Designing a minibinder for a Holdemania bacteriocin-protection protein

How can a small helical protein cover exposed hydrophobic side chains while also accommodating the charges and backbone groups among them? This is the problem posed by the target, a YdeI/OmpD-associated family bacteriocin-protection protein from Holdemania, at a site spanning strands, loops and helices.

Target sequence: MMQIEGIIRDTPQPHLEFSAEAELPEGALIVMLKTMLFKQKAERKERGWTLELPAEACTLPMTEGTSVEIWLAPEANESLTQCPQALQEALLANRSAYYFFQLLDAEQRERIVRYAEQGAEEQRIRRIDKIIAMLYERRTL

Starting binder, 91 residues: SKNDDKINDPQEMQVVIALKLKGLFKLLIKARKAPLSKKELKRVKKLKKQVKKLIKKLAKHEDFQDNAEFLQEVLNITMFEIGQAIEALKQ

A model of the two together, with the target as the first chain:
Amino acid sequence: MMQIEGIIRDTPQPHLEFSAEAELPEGALIVMLKTMLFKQKAERKERGWTLELPAEACTLPMTEGTSVEIWLAPEANESLTQCPQALQEALLANRSAYYFFQLLDAEQRERIVRYAEQGAEEQRIRRIDKIIAMLYERRTL
Amino acid sequence: SKNDDKINDPQEMQVVIALKLKGLFKLLIKARKAPLSKKELKRVKKLKKQVKKLIKKLAKHEDFQDNAEFLQEVLNITMFEIGQAIEALKQ
Repeated sequence: MMQIEGIIRDTPQPHLEFSAEAELPEGALIVMLKTMLFKQKAERKERGWTLELPAEACTLPMTEGTSVEIWLAPEANESLTQCPQALQEALLANRSAYYFFQLLDAEQRERIVRYAEQGAEEQRIRRIDKIIAMLYERRTL
Repeated sequence: SKNDDKINDPQEMQVVIALKLKGLFKLLIKARKAPLSKKELKRVKKLKKQVKKLIKKLAKHEDFQDNAEFLQEVLNITMFEIGQAIEALKQ
């Protein structure tokens, strides 16, 4: 979770413009704007990022050019869509392992997915159980 | 009971949950910079309990089960990051 200041823009569509000192993760972000929480993907631009405001966020009074405080974190669900179904189900059953998996970088997550998919299908459950135990202990491959 | 126990409007519940989550976000940023005090650790635990209770109450409203699930994910991510920040400063 990070706190940033963004600028409200109306054109061509309602959106936020902001700078981030760190590279944002791939996929949708959890966004807090005032008292509104929503999911949205940030798009990289030459000198920063943009993030479209969904219809539910546009119900708040927001003036073009206004500076606002926003809070960002990686969305949990985006990392799951990369996983085979059995791994998805195991991660959803173990929240602690799931949240650590989401904090891994893309290369680390890809190695875990490849490990879950390699070898004999009959041994997949054991490999997934090892993944979950490892993630629960805050370890990676 | 406290004011949280009297909130029955699910839209109002979401606003109160968001404000309490913001309190946790501020404590997280502080925890990354320095060890939290005893008072601040107690506030982390209190906010977690209050948010969890309100999310369960929100989940009773049929049209808000997806929202309650989303807010639970936000709470879980926040609590995990606070734990990581606390452990990092012990090193």

All structures here are computed, and each effect on binding is a model's judgment of the interface, not a measurement. Every swap is made in the binder and compared with the running best, which begins as the starting design.

Step 1. What comes of glycine in place of Phe25, glutamate in place of Leu28 and leucine in place of Val74?

Result: The set is predicted to be harmful. Phe25, on binder helix 2, normally rests against target Met1, Met32 and Trp71. Leu28 grazes that same Met1, and Val74, on helix 4, meets target Ile30. The variant cannot be placed reliably. Losing the ring may empty a hydrophobic patch, but no swap is tested alone.

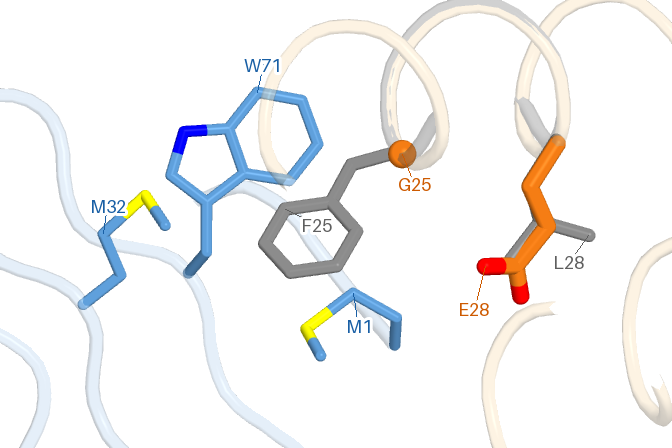
Glycine in place of Phe25 and glutamate in place of Leu28 near target Met1, Met32 and Trp71, with old side chains gray, new ones orange and target residues blue. In every panel, a dashed line is a polar contact in that particular model; the text follows the consensus of the predictions, so the two can differ.

Step 2. How does tyrosine in place of Phe25 fare?

Result: It is predicted to be harmful. One added hydroxyl leaves the binding geometry uncertain, perhaps because a polar group is costly to bury among target Met1, Met32 and Trp71.

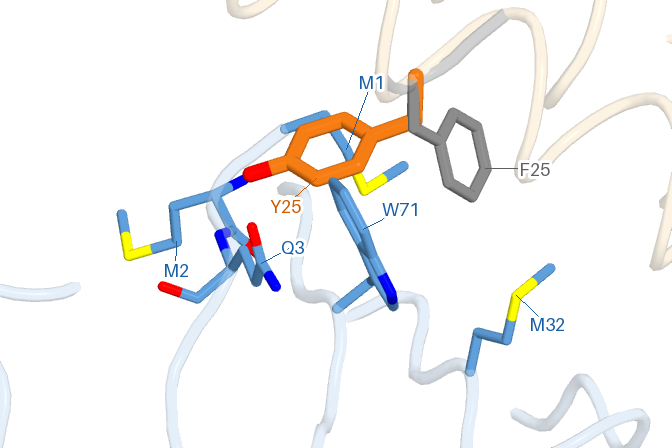
Tyrosine in place of Phe25, near target Met1, Met32 and Trp71.

Step 3. What about valine in place of Phe70, aspartate in place of Asn76 and leucine in place of Ile77, all on helix 4?

Result: Together they are predicted to be harmful. In the running best, Phe70 spans target Ile30, Leu37, Phe38 and Lys39, Asn76 hydrogen-bonds to target Tyr99, and Ile77 makes only glancing contact. No dependable arrangement emerges afterward, possibly because valine covers less of the strand surface.

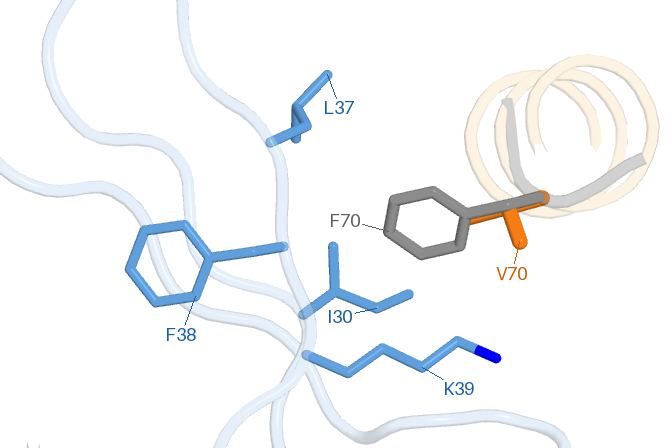
Valine in place of Phe70, beside target Ile30, Leu37, Phe38 and Lys39.

Step 4. What does valine in place of Phe25 do?

Result: The swap is predicted to be harmless, but brings no gain and is not kept. The binder sits differently, with residue 25 leaving target Met1, Met32 and Trp71 for target Asn77, Glu78 and Thr81. The tie therefore does not show that valine can fill the ring's original role.

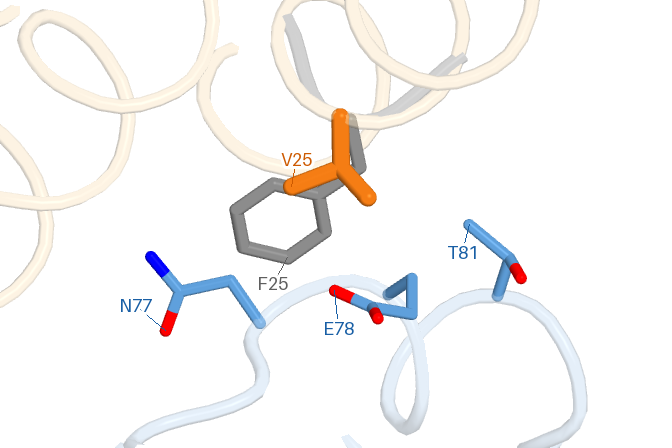
Valine in place of Phe25, with target Asn77, Glu78 and Thr81.

Step 5. What follows from leucine in place of Phe25, tryptophan in place of Glu73 and aspartate in place of Gln84?

Result: This combination is predicted to be harmful. It removes the ring that meets target Trp71 and alters two light contacts on helix 4, those of Glu73 with target Ala76 and Asn77 and of Gln84 with target Arg138. Without a trustworthy model of the variant, the cause stays open.

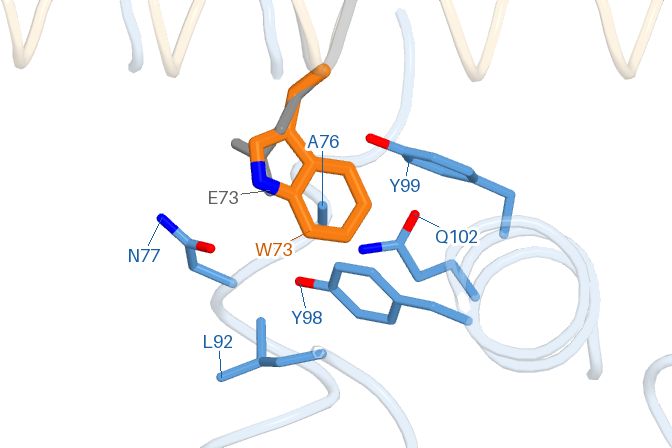
Tryptophan in place of Glu73, near target Ala76, Asn77 and Tyr99.

Step 6. How does the design respond to glutamine in place of Phe80?

Result: The change is predicted to be harmless, and the running best stands. This helix 4 position gives up its packing against target Tyr99 and Leu103. As the binder shifts, its Gln72 reaches target Leu103, which may compensate, while its Glu73 nears the like-charged target Glu75.

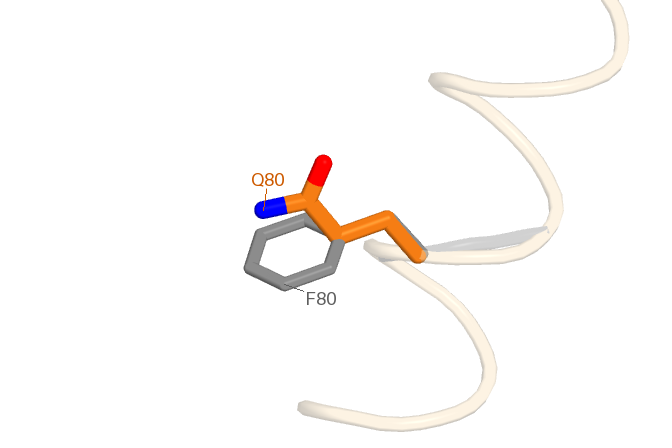
Glutamine in place of Phe80, with no target residue near enough to draw.

Step 7. What happens with threonine in place of Val15, methionine in place of Lys22 and valine in place of Ile77?

Result: The trio is predicted to be harmful, leaving the binder's placement in doubt. Beforehand, Val15 touches target Thr35, Lys22 lies along target Met32 and hydrogen-bonds to the backbone of target Lys34, and Ile77 is marginal. Methionine cannot donate that bond, which may contribute.

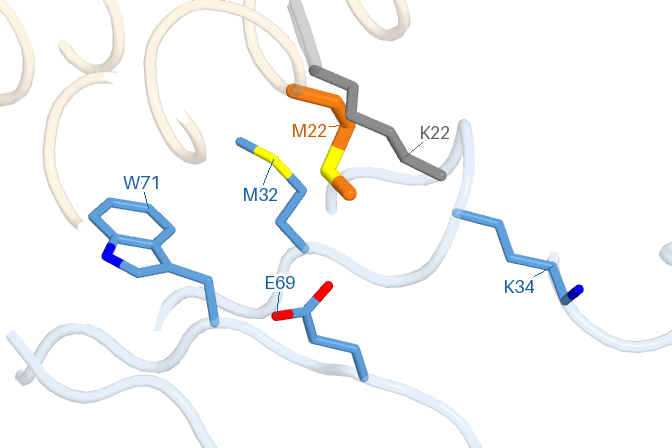
Methionine in place of Lys22, near target Met32, Lys34, Glu69 and Trp71.

Step 8. And glutamate in place of Arg32, asparagine in place of Leu71 and valine in place of Phe80?

Result: These swaps are predicted to be harmful, and no convincing complex forms. Arg32 ordinarily hydrogen-bonds to the backbone of target Met1, Leu71 skims target Leu37, and Phe80 meets target Tyr99 and Leu103. Since position 80 tolerates glutamine, the charge reversal or the lost leucine may matter more.

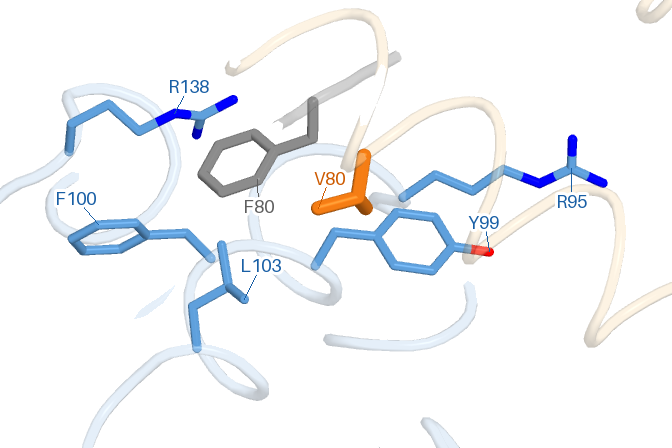
Valine in place of Phe80, near target Tyr99, Phe100 and Leu103.

Step 9. What is the effect of glutamate in place of Phe70?

Result: It is predicted to be harmful. The binder has no clear seat once the ring covering target Ile30, Leu37, Phe38 and Lys39 is gone. A carboxylate probably suits this mostly nonpolar surface poorly, despite the lysine.

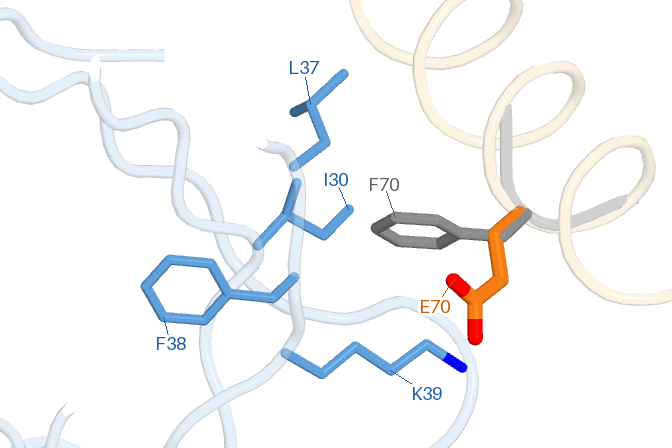
Glutamate in place of Phe70, beside target Ile30, Leu37, Phe38 and Lys39.

Step 10. How about isoleucine in place of each of Phe25, Phe70 and Val74?

Result: The three together are predicted to be harmful. The positions that face target Trp71 and Ile30 stay hydrophobic, yet the fit becomes uncertain. This suggests that shape matters too, as branched side chains pack differently from flat rings.

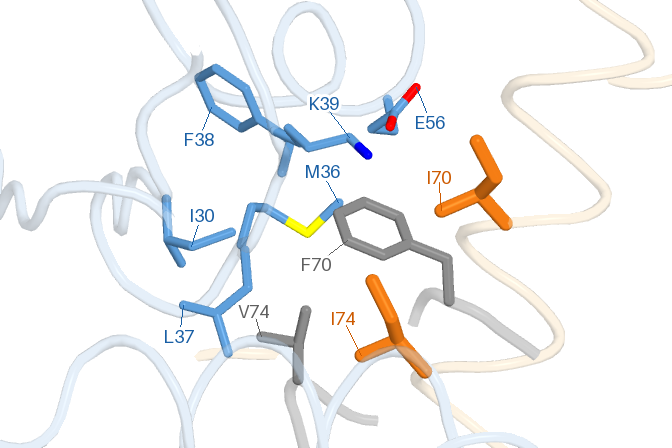
Isoleucine in place of Phe70 and Val74, near target Ile30, Leu37 and Phe38.

Step 11. What comes of glutamine in place of Ala18, valine in place of Ile29 and tryptophan in place of Gln84?

Result: The group is predicted to be harmful. Originally Ala18 sits against target Thr35, Ile29 meets target Trp71, and Gln84 just reaches target Arg138. Crowding at 18 or shorter reach at 29 could be responsible, but the variant yields no reliable contacts to check.

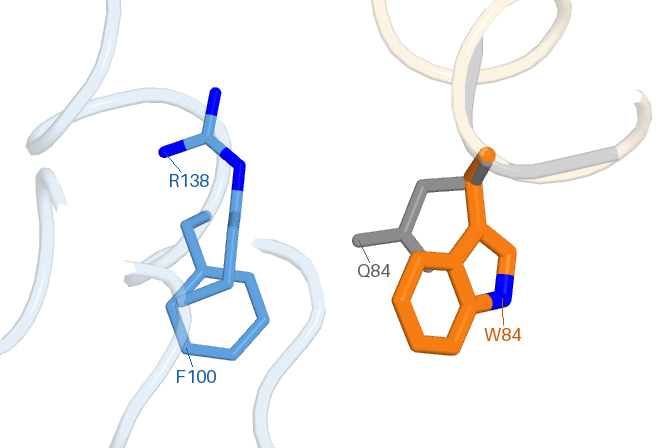
Tryptophan in place of Gln84, near target Phe100 and Arg138.

Step 12. What does leucine in place of Ile29, on helix 2, do?

Result: The swap is predicted to be helpful and gives a new running best. Both side chains lean on target Trp71, and leucine's branching may fit that ring better. The only contact gained elsewhere puts binder Glu73 near target Glu75, a like-charge pairing that does not explain the benefit.

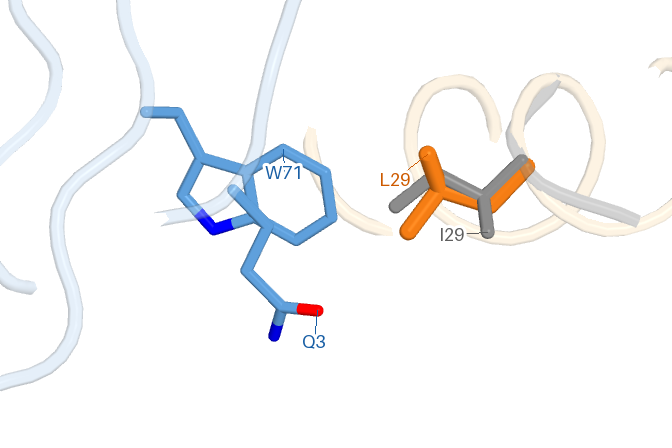
Leucine in place of Ile29, beside target Gln3 and Trp71.

Step 13. How does lysine in place of Ala18, also on helix 2, fare?

Result: It is predicted to be very harmful. Alanine's methyl group tucks against Thr35 in a target loop, whereas the lysine variant finds no settled position. There is probably too little room for a long, charged side chain.

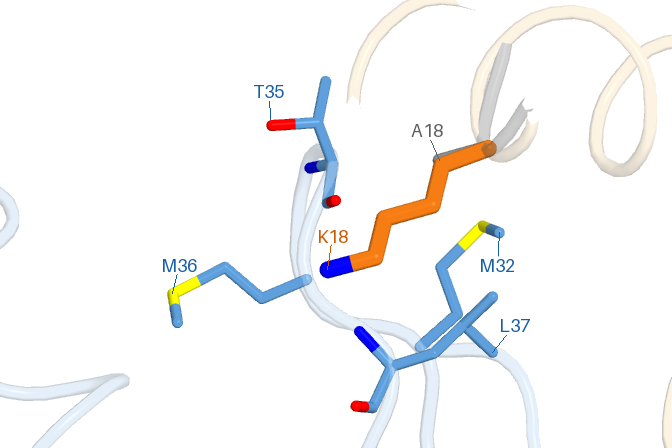
Lysine in place of Ala18, near target Met32, Thr35, Met36 and Leu37.

Step 14. What follows from valine in place of Leu28, serine in place of Phe80 and asparagine in place of Ile86?

Result: The set is predicted to be helpful, and all three carry forward. Residue 28 still grazes target Met1. Phe80 by now only brushes target Arg95, and serine there has no lasting partner, nor does residue 86 in either form. These contacts leave the gain unexplained.

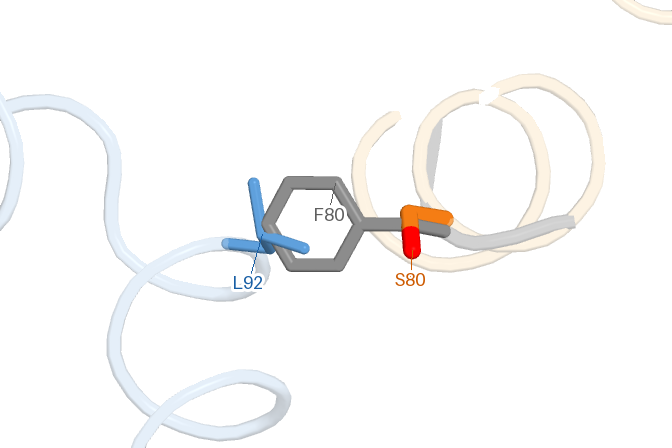
Serine in place of Phe80, with target Leu92.

Step 15. What happens with arginine in place of Lys26, valine in place of Ile77 and glutamine in place of Glu81?

Result: Together they are predicted to be helpful and join the running best. Residue 26 stays against target Trp71, and residue 81 keeps its hydrogen bond to the backbone of target Met1. As the binder shifts, residue 77 trades target Glu75 for target Ile30 while retaining target Ala76, and binder Val28 closes onto target Met1. Better hydrophobic matching is plausible, though no single swap can be credited.

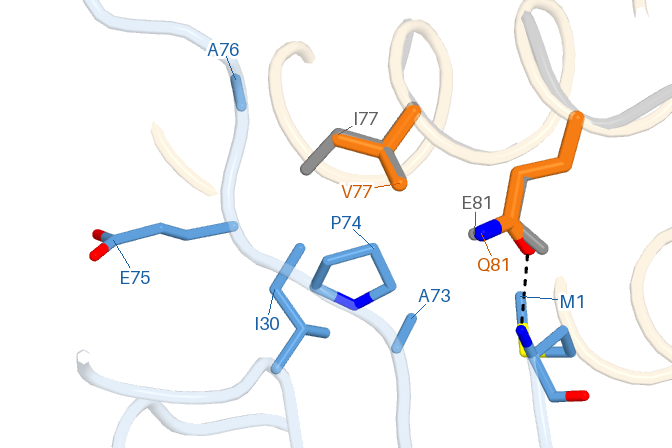
Valine in place of Ile77 and glutamine in place of Glu81, near target Met1, Ile30, Pro74 and Ala76.

Step 16. What is the effect of valine in place of Glu69, on helix 4?

Result: It is predicted to be helpful and is kept. Glutamate has no consistent partner, while valine nestles against Tyr99, Gln102 and Leu103 on a target helix, which probably prefers a nonpolar neighbor. The binder shifts, bringing its Gln65 onto target Tyr99, its Gln72 onto target Leu103 and its Lys52 into a salt bridge with target Asp105.

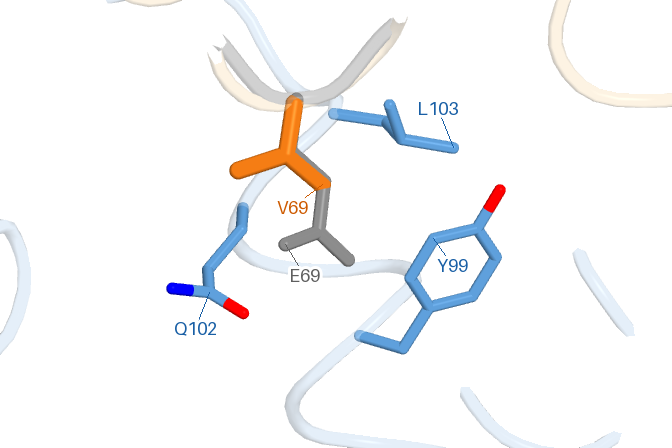
Valine in place of Glu69, beside target Tyr99, Gln102 and Leu103.

The overall best design carries Arg26, Val28, Leu29, Val69, Val77, Ser80, Gln81 and Asn86. Its interface is confidently modelled and predicted to be far better than the starting one.

Final sequence: SKNDDKINDPQEMQVVIALKLKGLFRLVLKARKAPLSKKELKRVKKLKKQVKKLIKKLAKHEDFQDNAVFLQEVLNVTMSQIGQANEALKQ

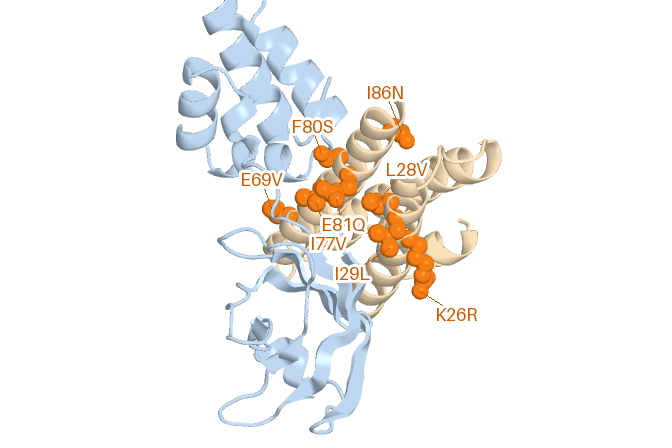
The final complex, with the target pale blue, the binder pale orange and side chains that differ from the start as orange spheres.

What does this target want from a binder?

On binder helix 2, the predictions favor small Ala18 against target Thr35, and Phe25, Val28 and Leu29 over the patch formed by target Met1, Met32 and Trp71. Binder Arg26 also rests on that tryptophan, while binder Lys22 and Arg32 hydrogen-bond to the target backbone.

On helix 4, they favor aromatic Phe70 with compact Val74 and Val77 around target Ile30, and nonpolar Val69 against target Tyr99 and Leu103. Binder position 80 needs no ring. At the edge, binder Lys48 and Lys52 on helix 3 pair with target Glu107 and Asp105, respectively.

The predictions argue against a hydroxyl on the ring at binder position 25, a negative charge at 70 and, most strongly, a long, charged side chain at 18.